Substitutions in a minibinder against ribonuclease VapC

The starting design was a 66-residue minibinder with two helices, the first lying against a Chloroflexota VapC ribonuclease and the second adding contacts near its end. All structures and binding effects described here came from computational prediction, not from experiment.

Target: MRVLLNATFVIDYLRAEPAAVQRWRELISSGDEPLLTEIVVCEVRAGVAPIAMDGFLRFIRPIELIQPGPDAALLAGEWRAEARGRGVTLGLADALIAAAAHAVGATVLTRNVRDFSLTPVAVAAY

Starting design: SSSSEEREERRRRIRRVLRLQEEVRELREEIKAIGADSNPEERKELLKQLAQVRKELAKAEAELEQ

A model of the two together, with the target as the first chain:
């Protein structure tokens, strides 16, 4: 299974939160394929303290960075327009993350599945 | 095809790196949990294991970069 790591998961894992650590062990043992986007890397980086920087960089280095391109961006924009029409806001980052995962058939791994409820993307909590 | 085999080989190398990184993390937590004073022989053995896994990780990382 291909699993796109949302920023909440990466942050929790780097903080050694038990649920995130356990889910990572399960992902590795099952042979699931973890994925990142530039957007997630950016979001996580913004909160990484200097003492945690080496651990963050080592964690992301072997993980495949997907770049789904303009078709995924257009789809993310479509979802944002639909949400706006219903009087709710779908954030730019969440829309792009969901579209990236959807384009490659990946499940988004997140602390809060509600963040993606305005999109059709497959989502799992930890 | 050879390009499909190359992609599968890279995925195997990634999985190996991820597994060794997790082994390093687990050994570090185990060493932290027992402390220096409670069981020094177990701590010494775990430190030896950690050094070996770090060596394997460095090799696996080098192979992934090829």
């Amino acid at each position: 299974m291909r699993v796109l790591l949302n920023a909440t998961f990466v942050i929790d894992y780097l903080r050694a939160e038990p649920a995130a650590v356990q889910r990572w062990r399960e992902l590795i043992s099952s042979g699931d394929e973890p994925l990142l986007t530039e957007i997630v890397v950016c979001e996580v980086r913004a909160g990484v303290a200097p003492i945690a920087m080496d651990g963050f960089l080592r964690f992301i280095r072997p993980i495949e960075l997907i770049q789904p391109g303009p078709d995924a961006a257009l789809l993310a924009g479509e979802w944002r327009a639909e949400a706006r029409g219903r009087g709710v806001t779908l954030g730019l980052a969440d829309a792009l993350i969901a579209a990236a995962a959807h384009a490659v058939g990946a499940t988004v791994l997140t602390r809060n599945v509600r963040d993606f409820s305005l999109t059709p993307v497959a989502v799992a909590a930890y | 095809s050879s390009s499909s085999e190359e992609r599968e080989e890279r995925r195997r190398r990634i999985r190996r790196v991820l597994r060794l990184q997790e082994e390093v993390r687990e050994l570090r937590e185990e060493i932290k949990a027992i402390g220096a004073d409670s069981n020094p022989e177990e701590r010494k053995e775990l430190l030896k294991q950690l050094a070996q896994v770090r060596k394997e990780l460095a090799k696996a990382e080098a192979e992934l970069e090829q």

Binder Leu18 rested on a nonpolar patch formed by target Ile28, Pro34 and Pro62, while binder Arg11, Glu22 and Glu65 formed salt bridges with target Glu33, Arg25 and Arg61, respectively. Below, substituted residues are the binder's and their contact partners are the target's. Each mutant was made from the baseline, the best design up to that point.

The first mutant changed glutamate 22 to aspartate, arginine 25 to glutamine and glutamate 65 to aspartate. Both glutamates had formed salt bridges, and the arginine had lain against Tyr13 and Val21, near the target's own Arg25. The changes seemed to hurt predicted binding badly. No reliable pose emerged, so the cause was unclear.

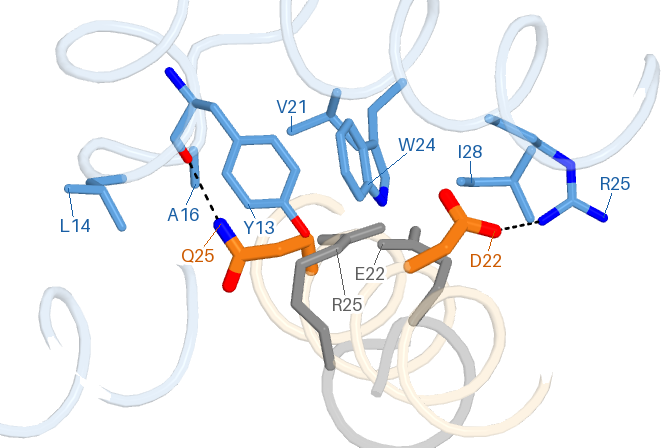
Glutamate 22 to aspartate and arginine 25 to glutamine near target Tyr13 and Arg25, with old side chains gray, new ones orange and target residues blue. Each close-up shows one of several predicted models, with close polar atoms joined by dashes; the text goes by what most predictions agree on, which may be fewer bonds.

Next came arginine 15 to glycine, glutamate 22 to aspartate and arginine 25 to leucine, at positions that had grazed Gly31, paired with Arg25 and touched Tyr13, respectively. Calculations indicated that these strongly disfavored complex formation. The binder could not be placed confidently; glycine may have loosened the helix.

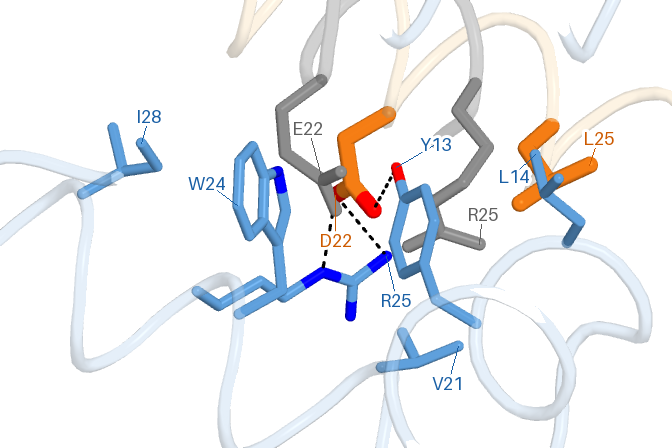
Glutamate 22 to aspartate and arginine 25 to leucine near target Tyr13 and Arg25.

Serine 2 to leucine and glutamate 61 to phenylalanine replaced residues without steady target contacts. The pair strengthened the predicted interaction and became the baseline. Leu2 still touched nothing consistently, whereas Phe61 packed against target Arg61 and Pro62. Although not tested alone, the ring probably helped by covering proline and the nonpolar stem of arginine.

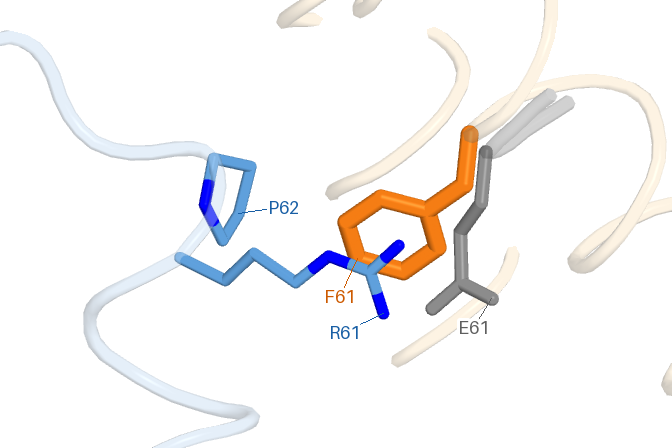
Glutamate 61 to phenylalanine beside target Arg61 and Pro62.

Glutamine 21 to serine accompanied glutamate 22 to aspartate and arginine 25 to glutamine. The glutamine had hydrogen-bonded to the Arg58 backbone, and the other two had sat by target Arg25. With these, the binder was predicted to bind far less readily, and its placement was uncertain. Loss of binder Arg25 was again a possible cause.

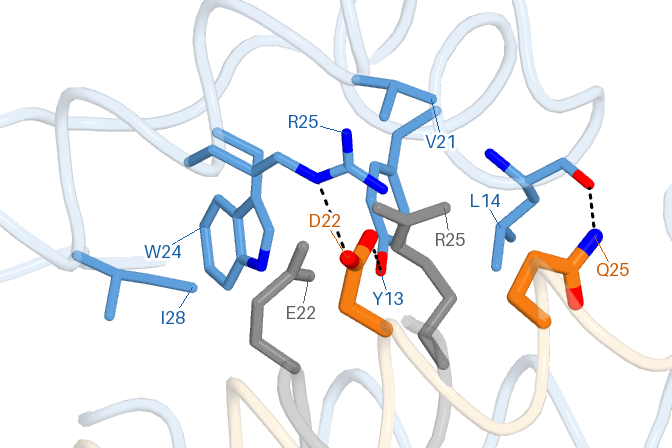
Glutamate 22 to aspartate and arginine 25 to glutamine near target Trp24 and Arg25.

Another mutant combined isoleucine 14 to valine, leucine 18 to alanine and phenylalanine 61 to glutamate. All three had touched Pro62, the isoleucine only faintly, and the leucine also met Trp24, Ile28 and Pro34. The modelled hold was much weaker, with no dependable pose, plausibly because so much nonpolar surface was removed.

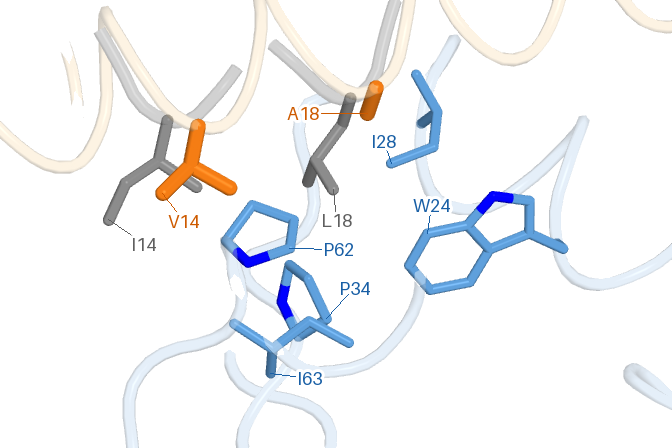
Leucine 18 to alanine and isoleucine 14 to valine near target Ile28 and Pro62.

Arginine 11 to lysine, leucine 18 to asparagine and glutamate 22 to aspartate altered the Glu33 bridge, the nonpolar patch and the Arg25 bridge. Given these, the binder was expected to bind far worse. No trustworthy pose resulted; a polar amide probably suited the patch poorly.

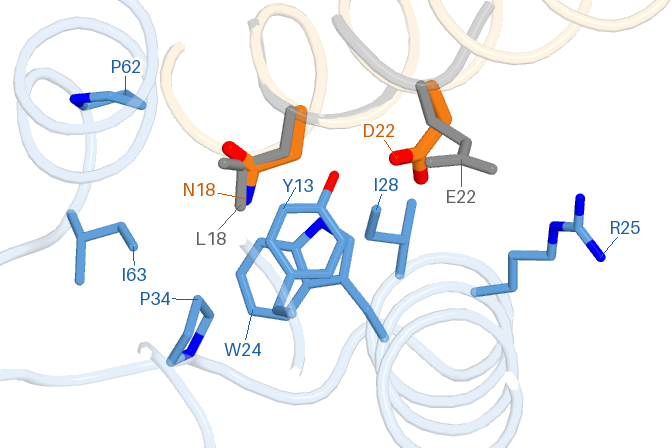
Leucine 18 to asparagine and glutamate 22 to aspartate, overlaid on the earlier pose near target Arg25 and Ile28.

Arginine 15 to lysine, glutamate 22 to arginine and phenylalanine 61 to tyrosine replaced residues touching Gly31 (lightly), Arg25 and Pro62, respectively. These seemed to harm predicted binding greatly, leaving the pose unresolved. Arginine at 22 would presumably have repelled target Arg25.

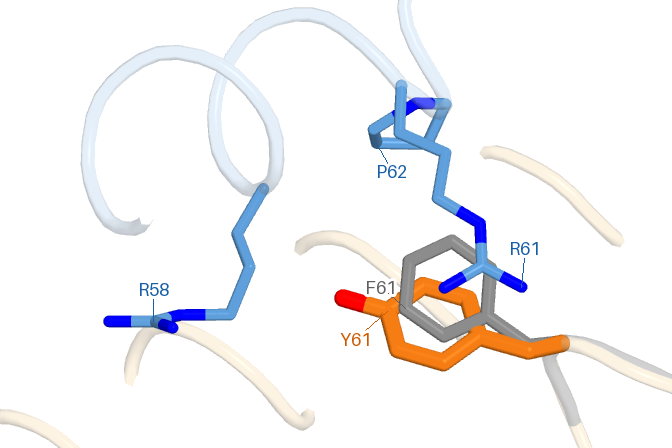
Phenylalanine 61 to tyrosine, overlaid on the earlier pose near target Arg61 and Pro62.

Leucine 18 to methionine, glutamine 21 to serine and glutamate 22 to aspartate affected contacts with the nonpolar patch, the Arg58 backbone and Arg25. Calculations indicated that the set favored complex formation, and it became the baseline. Met18 retained Trp24, Ile28 and Pro34, and Ser21 rested against Arg58. Asp22 kept its salt bridge, touched Trp24 and hydrogen-bonded to Tyr13, as binder Arg25 now did too. Binder Glu29 also reached Ala16. This polar network may explain the gain, and aspartate at 22 was evidently not harmful in every context.

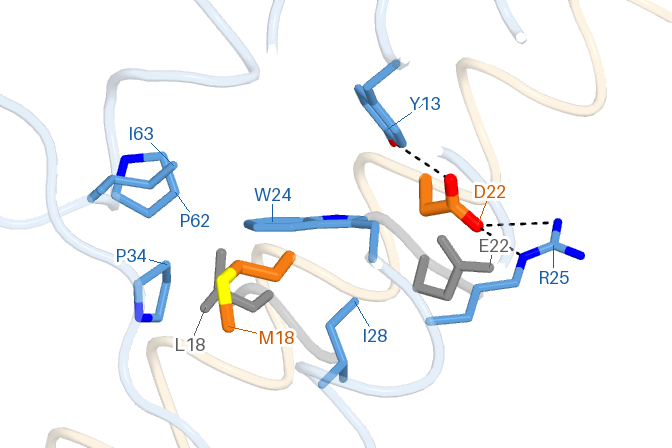
Leucine 18 to methionine and glutamate 22 to aspartate near target Tyr13, Trp24 and Ile28.

Glutamate 29 to glutamine and leucine 57 to isoleucine changed residues lying against Ala16 and Arg58, respectively. They greatly weakened the predicted interaction. Gln29 kept its contact but Ile57 did not, suggesting that the differently branched chain could not reach Arg58.

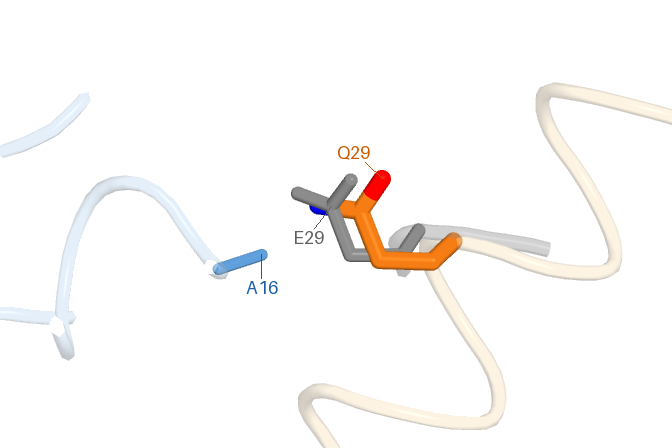
Glutamate 29 to glutamine beside target Ala16.

Isoleucine 14 to methionine, methionine 18 to asparagine and leucine 47 to lysine followed. The first had brushed Pro62, the second had covered the nonpolar patch, and the third had no steady partner. Binding was predicted to occur far less readily, without a credible pose, again consistent with asparagine being too polar at 18.

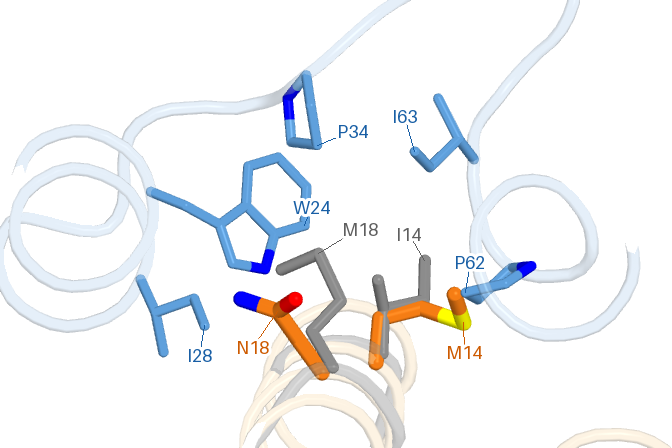
Methionine 18 to asparagine and isoleucine 14 to methionine, overlaid on the earlier pose near target Ile28 and Pro62.

Isoleucine 14 to threonine, aspartate 22 to glutamate and phenylalanine 61 to glutamate involved a faint Pro62 contact, the Tyr13 network and the ring on Arg61 and Pro62. The computed hold was much weaker. Thr14 met Pro62, Glu22 kept the hydrogen bond and salt bridge, and Glu61 paired with Arg58 and Arg61. However, binder Arg25 lost its Tyr13 hydrogen bond and Val21 contact. The new salt bridges apparently could not offset losing these and the ring.

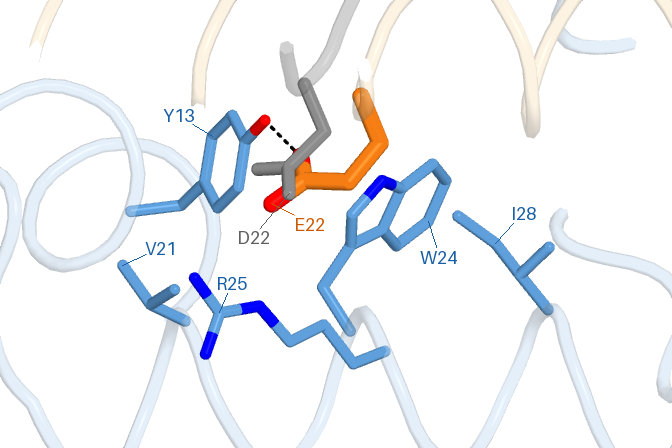
Aspartate 22 to glutamate near target Tyr13 and Arg25.

Methionine 18 to valine, arginine 25 to leucine and leucine 64 to methionine replaced residues on the nonpolar patch, on Tyr13 and marginally on Pro62. So altered, the binder was expected to bind much worse. It adopted a different pose, with Val18 on Tyr13, Arg58 and Phe59, Leu25 on Pro34 and Pro62, and Met64 on Val21. The original anchors had probably been lost.

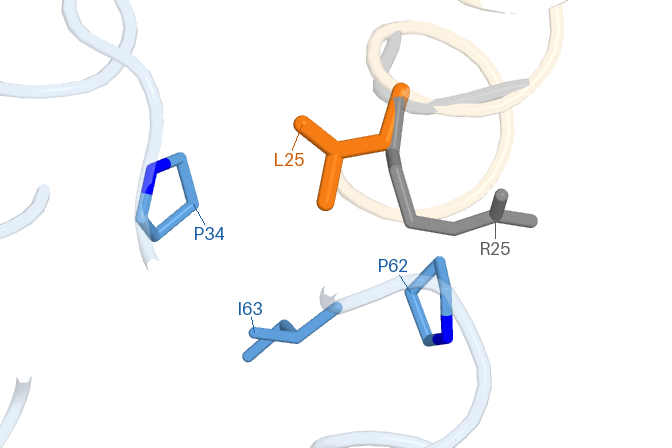
Arginine 25 to leucine near target Pro34 and Pro62, with the old binder overlaid on the new pose.

Arginine 11 to lysine and phenylalanine 61 to leucine changed the partner of Glu33 and that of Arg61 and Pro62. These seemed to hurt predicted binding severely. Lys11 kept the salt bridge but no longer packed against Glu33, and Leu61 missed Pro62, suggesting that charge and hydrophobicity were insufficient without the right shape.

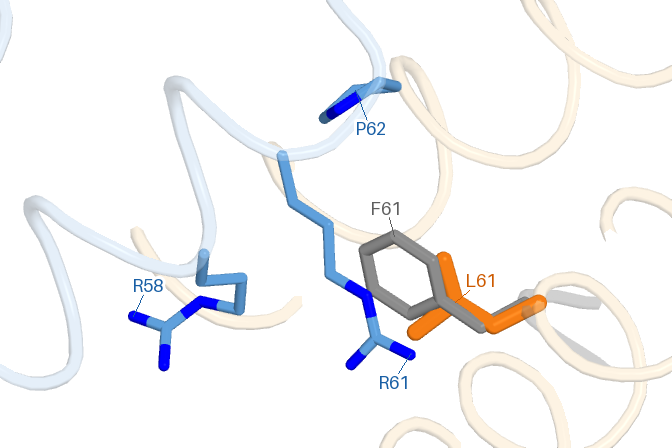
Phenylalanine 61 to leucine beside target Arg61 and Pro62.

The same two substitutions were then joined by arginine 25 to lysine, at the residue hydrogen-bonded to Tyr13. Calculations indicated that the trio strongly disfavored complex formation. No pose was dependable, perhaps because lysine could not reproduce arginine's flat, hydrogen-bonding tip.

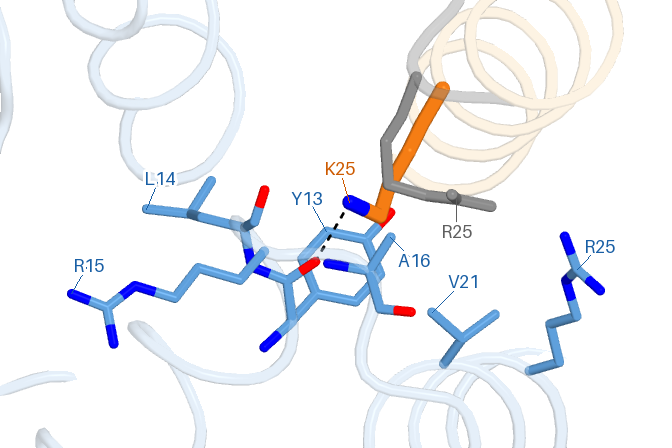
Arginine 25 to lysine near target Tyr13 and Val21.

Arginine 28 to glutamate, glutamate 29 to asparagine and alanine 36 to glutamate came next. The arginine had sat near the like-charged Arg58, the glutamate on Ala16, and the alanine in a loop without steady contacts. Together they strengthened the predicted interaction and became the baseline. Glu28 formed a salt bridge with target Arg58, which also gained a hydrogen bond from binder Ser21 and was no longer close to binder Arg54. Asn29 only grazed Ala16, and Glu36 stayed free. Turning repulsion into attraction was the likeliest explanation.

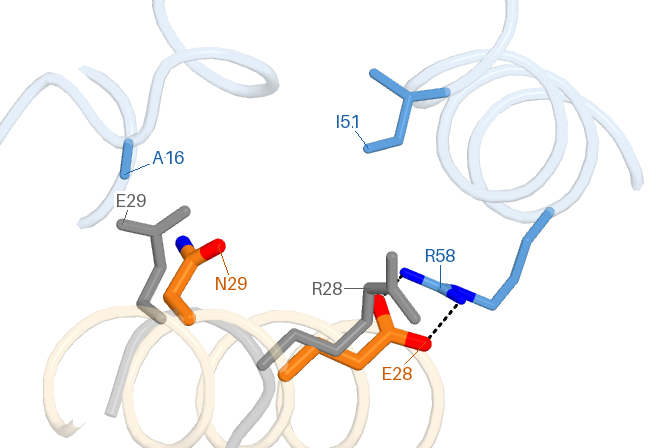
Arginine 28 to glutamate and glutamate 29 to asparagine near target Arg58 and Ala16.

Aspartate 22 to arginine, glutamate 26 to arginine and leucine 57 to alanine replaced both acids paired with target Arg25 and a residue resting on Arg58. The binder was predicted to bind far less readily and could not be positioned reliably, probably because positive charges now crowded target Arg25.

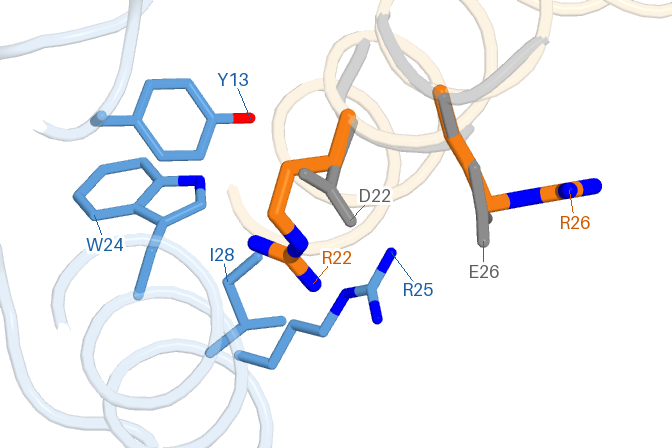
Aspartate 22 to arginine and glutamate 26 to arginine, overlaid on the earlier pose near target Arg25.

Valine 24 to tyrosine and glutamate 65 to tryptophan changed a contact with Arg58 and the salt bridge to Arg61. The modelled hold was far weaker. The pose shifted, placing Tyr24 on Arg61 and Pro62, and Trp65 on Tyr13, Ala16 and Val21. The bulky rings may not have fitted the original arrangement.

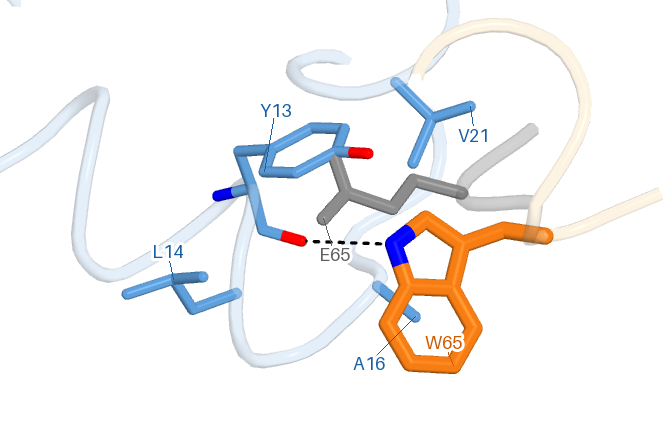
Glutamate 65 to tryptophan near target Tyr13 and Val21, with the old binder overlaid on the new pose.

Aspartate 22 to isoleucine and arginine 25 to methionine replaced both residues hydrogen-bonded to Tyr13. With these, the binder was expected to bind much worse. Ile22 lay on Trp24 and Arg25, and Met25 on Tyr13 and Val21, but their polar bonds were gone, as was the hydrogen bond from binder Ser21 to Arg58. Packing alone apparently did not satisfy this site.

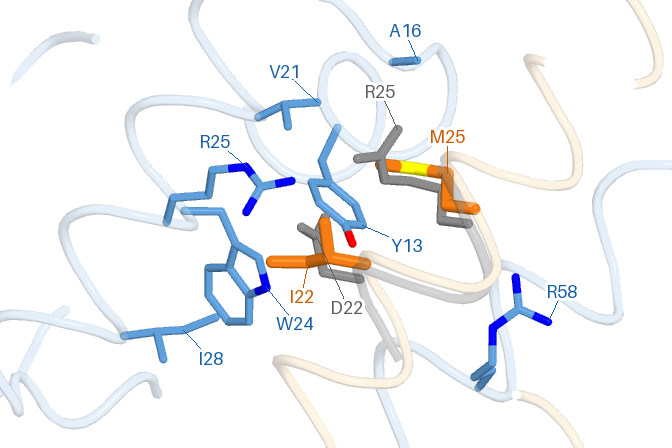
Arginine 25 to methionine and aspartate 22 to isoleucine near target Tyr13 and Arg25.

The best design carried Leu2, Met18, Ser21, Asp22, Glu28, Asn29, Glu36 and Phe61. It was predicted to bind far better than the starting design, with a confidently modelled interface.

Final design: SLSSEEREERRRRIRRVMRLSDEVRELENEIKAIGEDSNPEERKELLKQLAQVRKELAKAFAELEQ

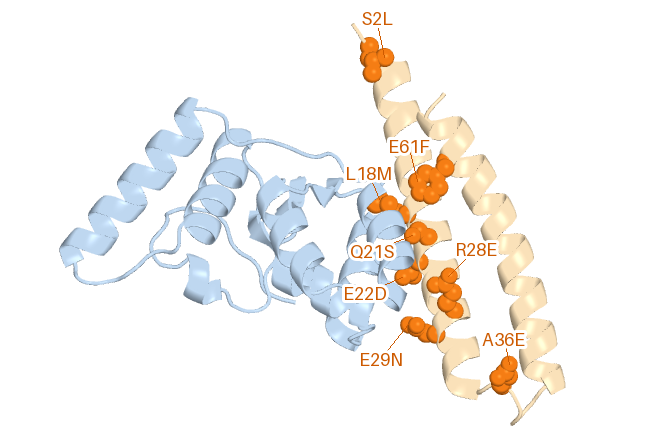
The final complex, with the target pale blue, the binder pale orange and side chains differing from the start as orange spheres.

Because substitutions came in groups, individual preferences remain inferences. The predictions favored a long nonpolar side chain at binder position 18 against target Trp24, Ile28 and Pro34, and phenylalanine at 61 over target Arg61 and Pro62. They favored acids at binder positions 22, 26, 28 and 65 facing the target's arginines, with Ser21, Val24 and Leu57 surrounding target Arg58. Arginine was preferred at binder position 11, opposite Glu33, and at 25, where it joined Asp22 in hydrogen bonding to target Tyr13 despite a like charge nearby. The predictions argued against small or polar residues at 18, positive charge at 22, 26 or 28, bulky rings at 24 and 65, and trading the polar network around target Tyr13 for nonpolar packing.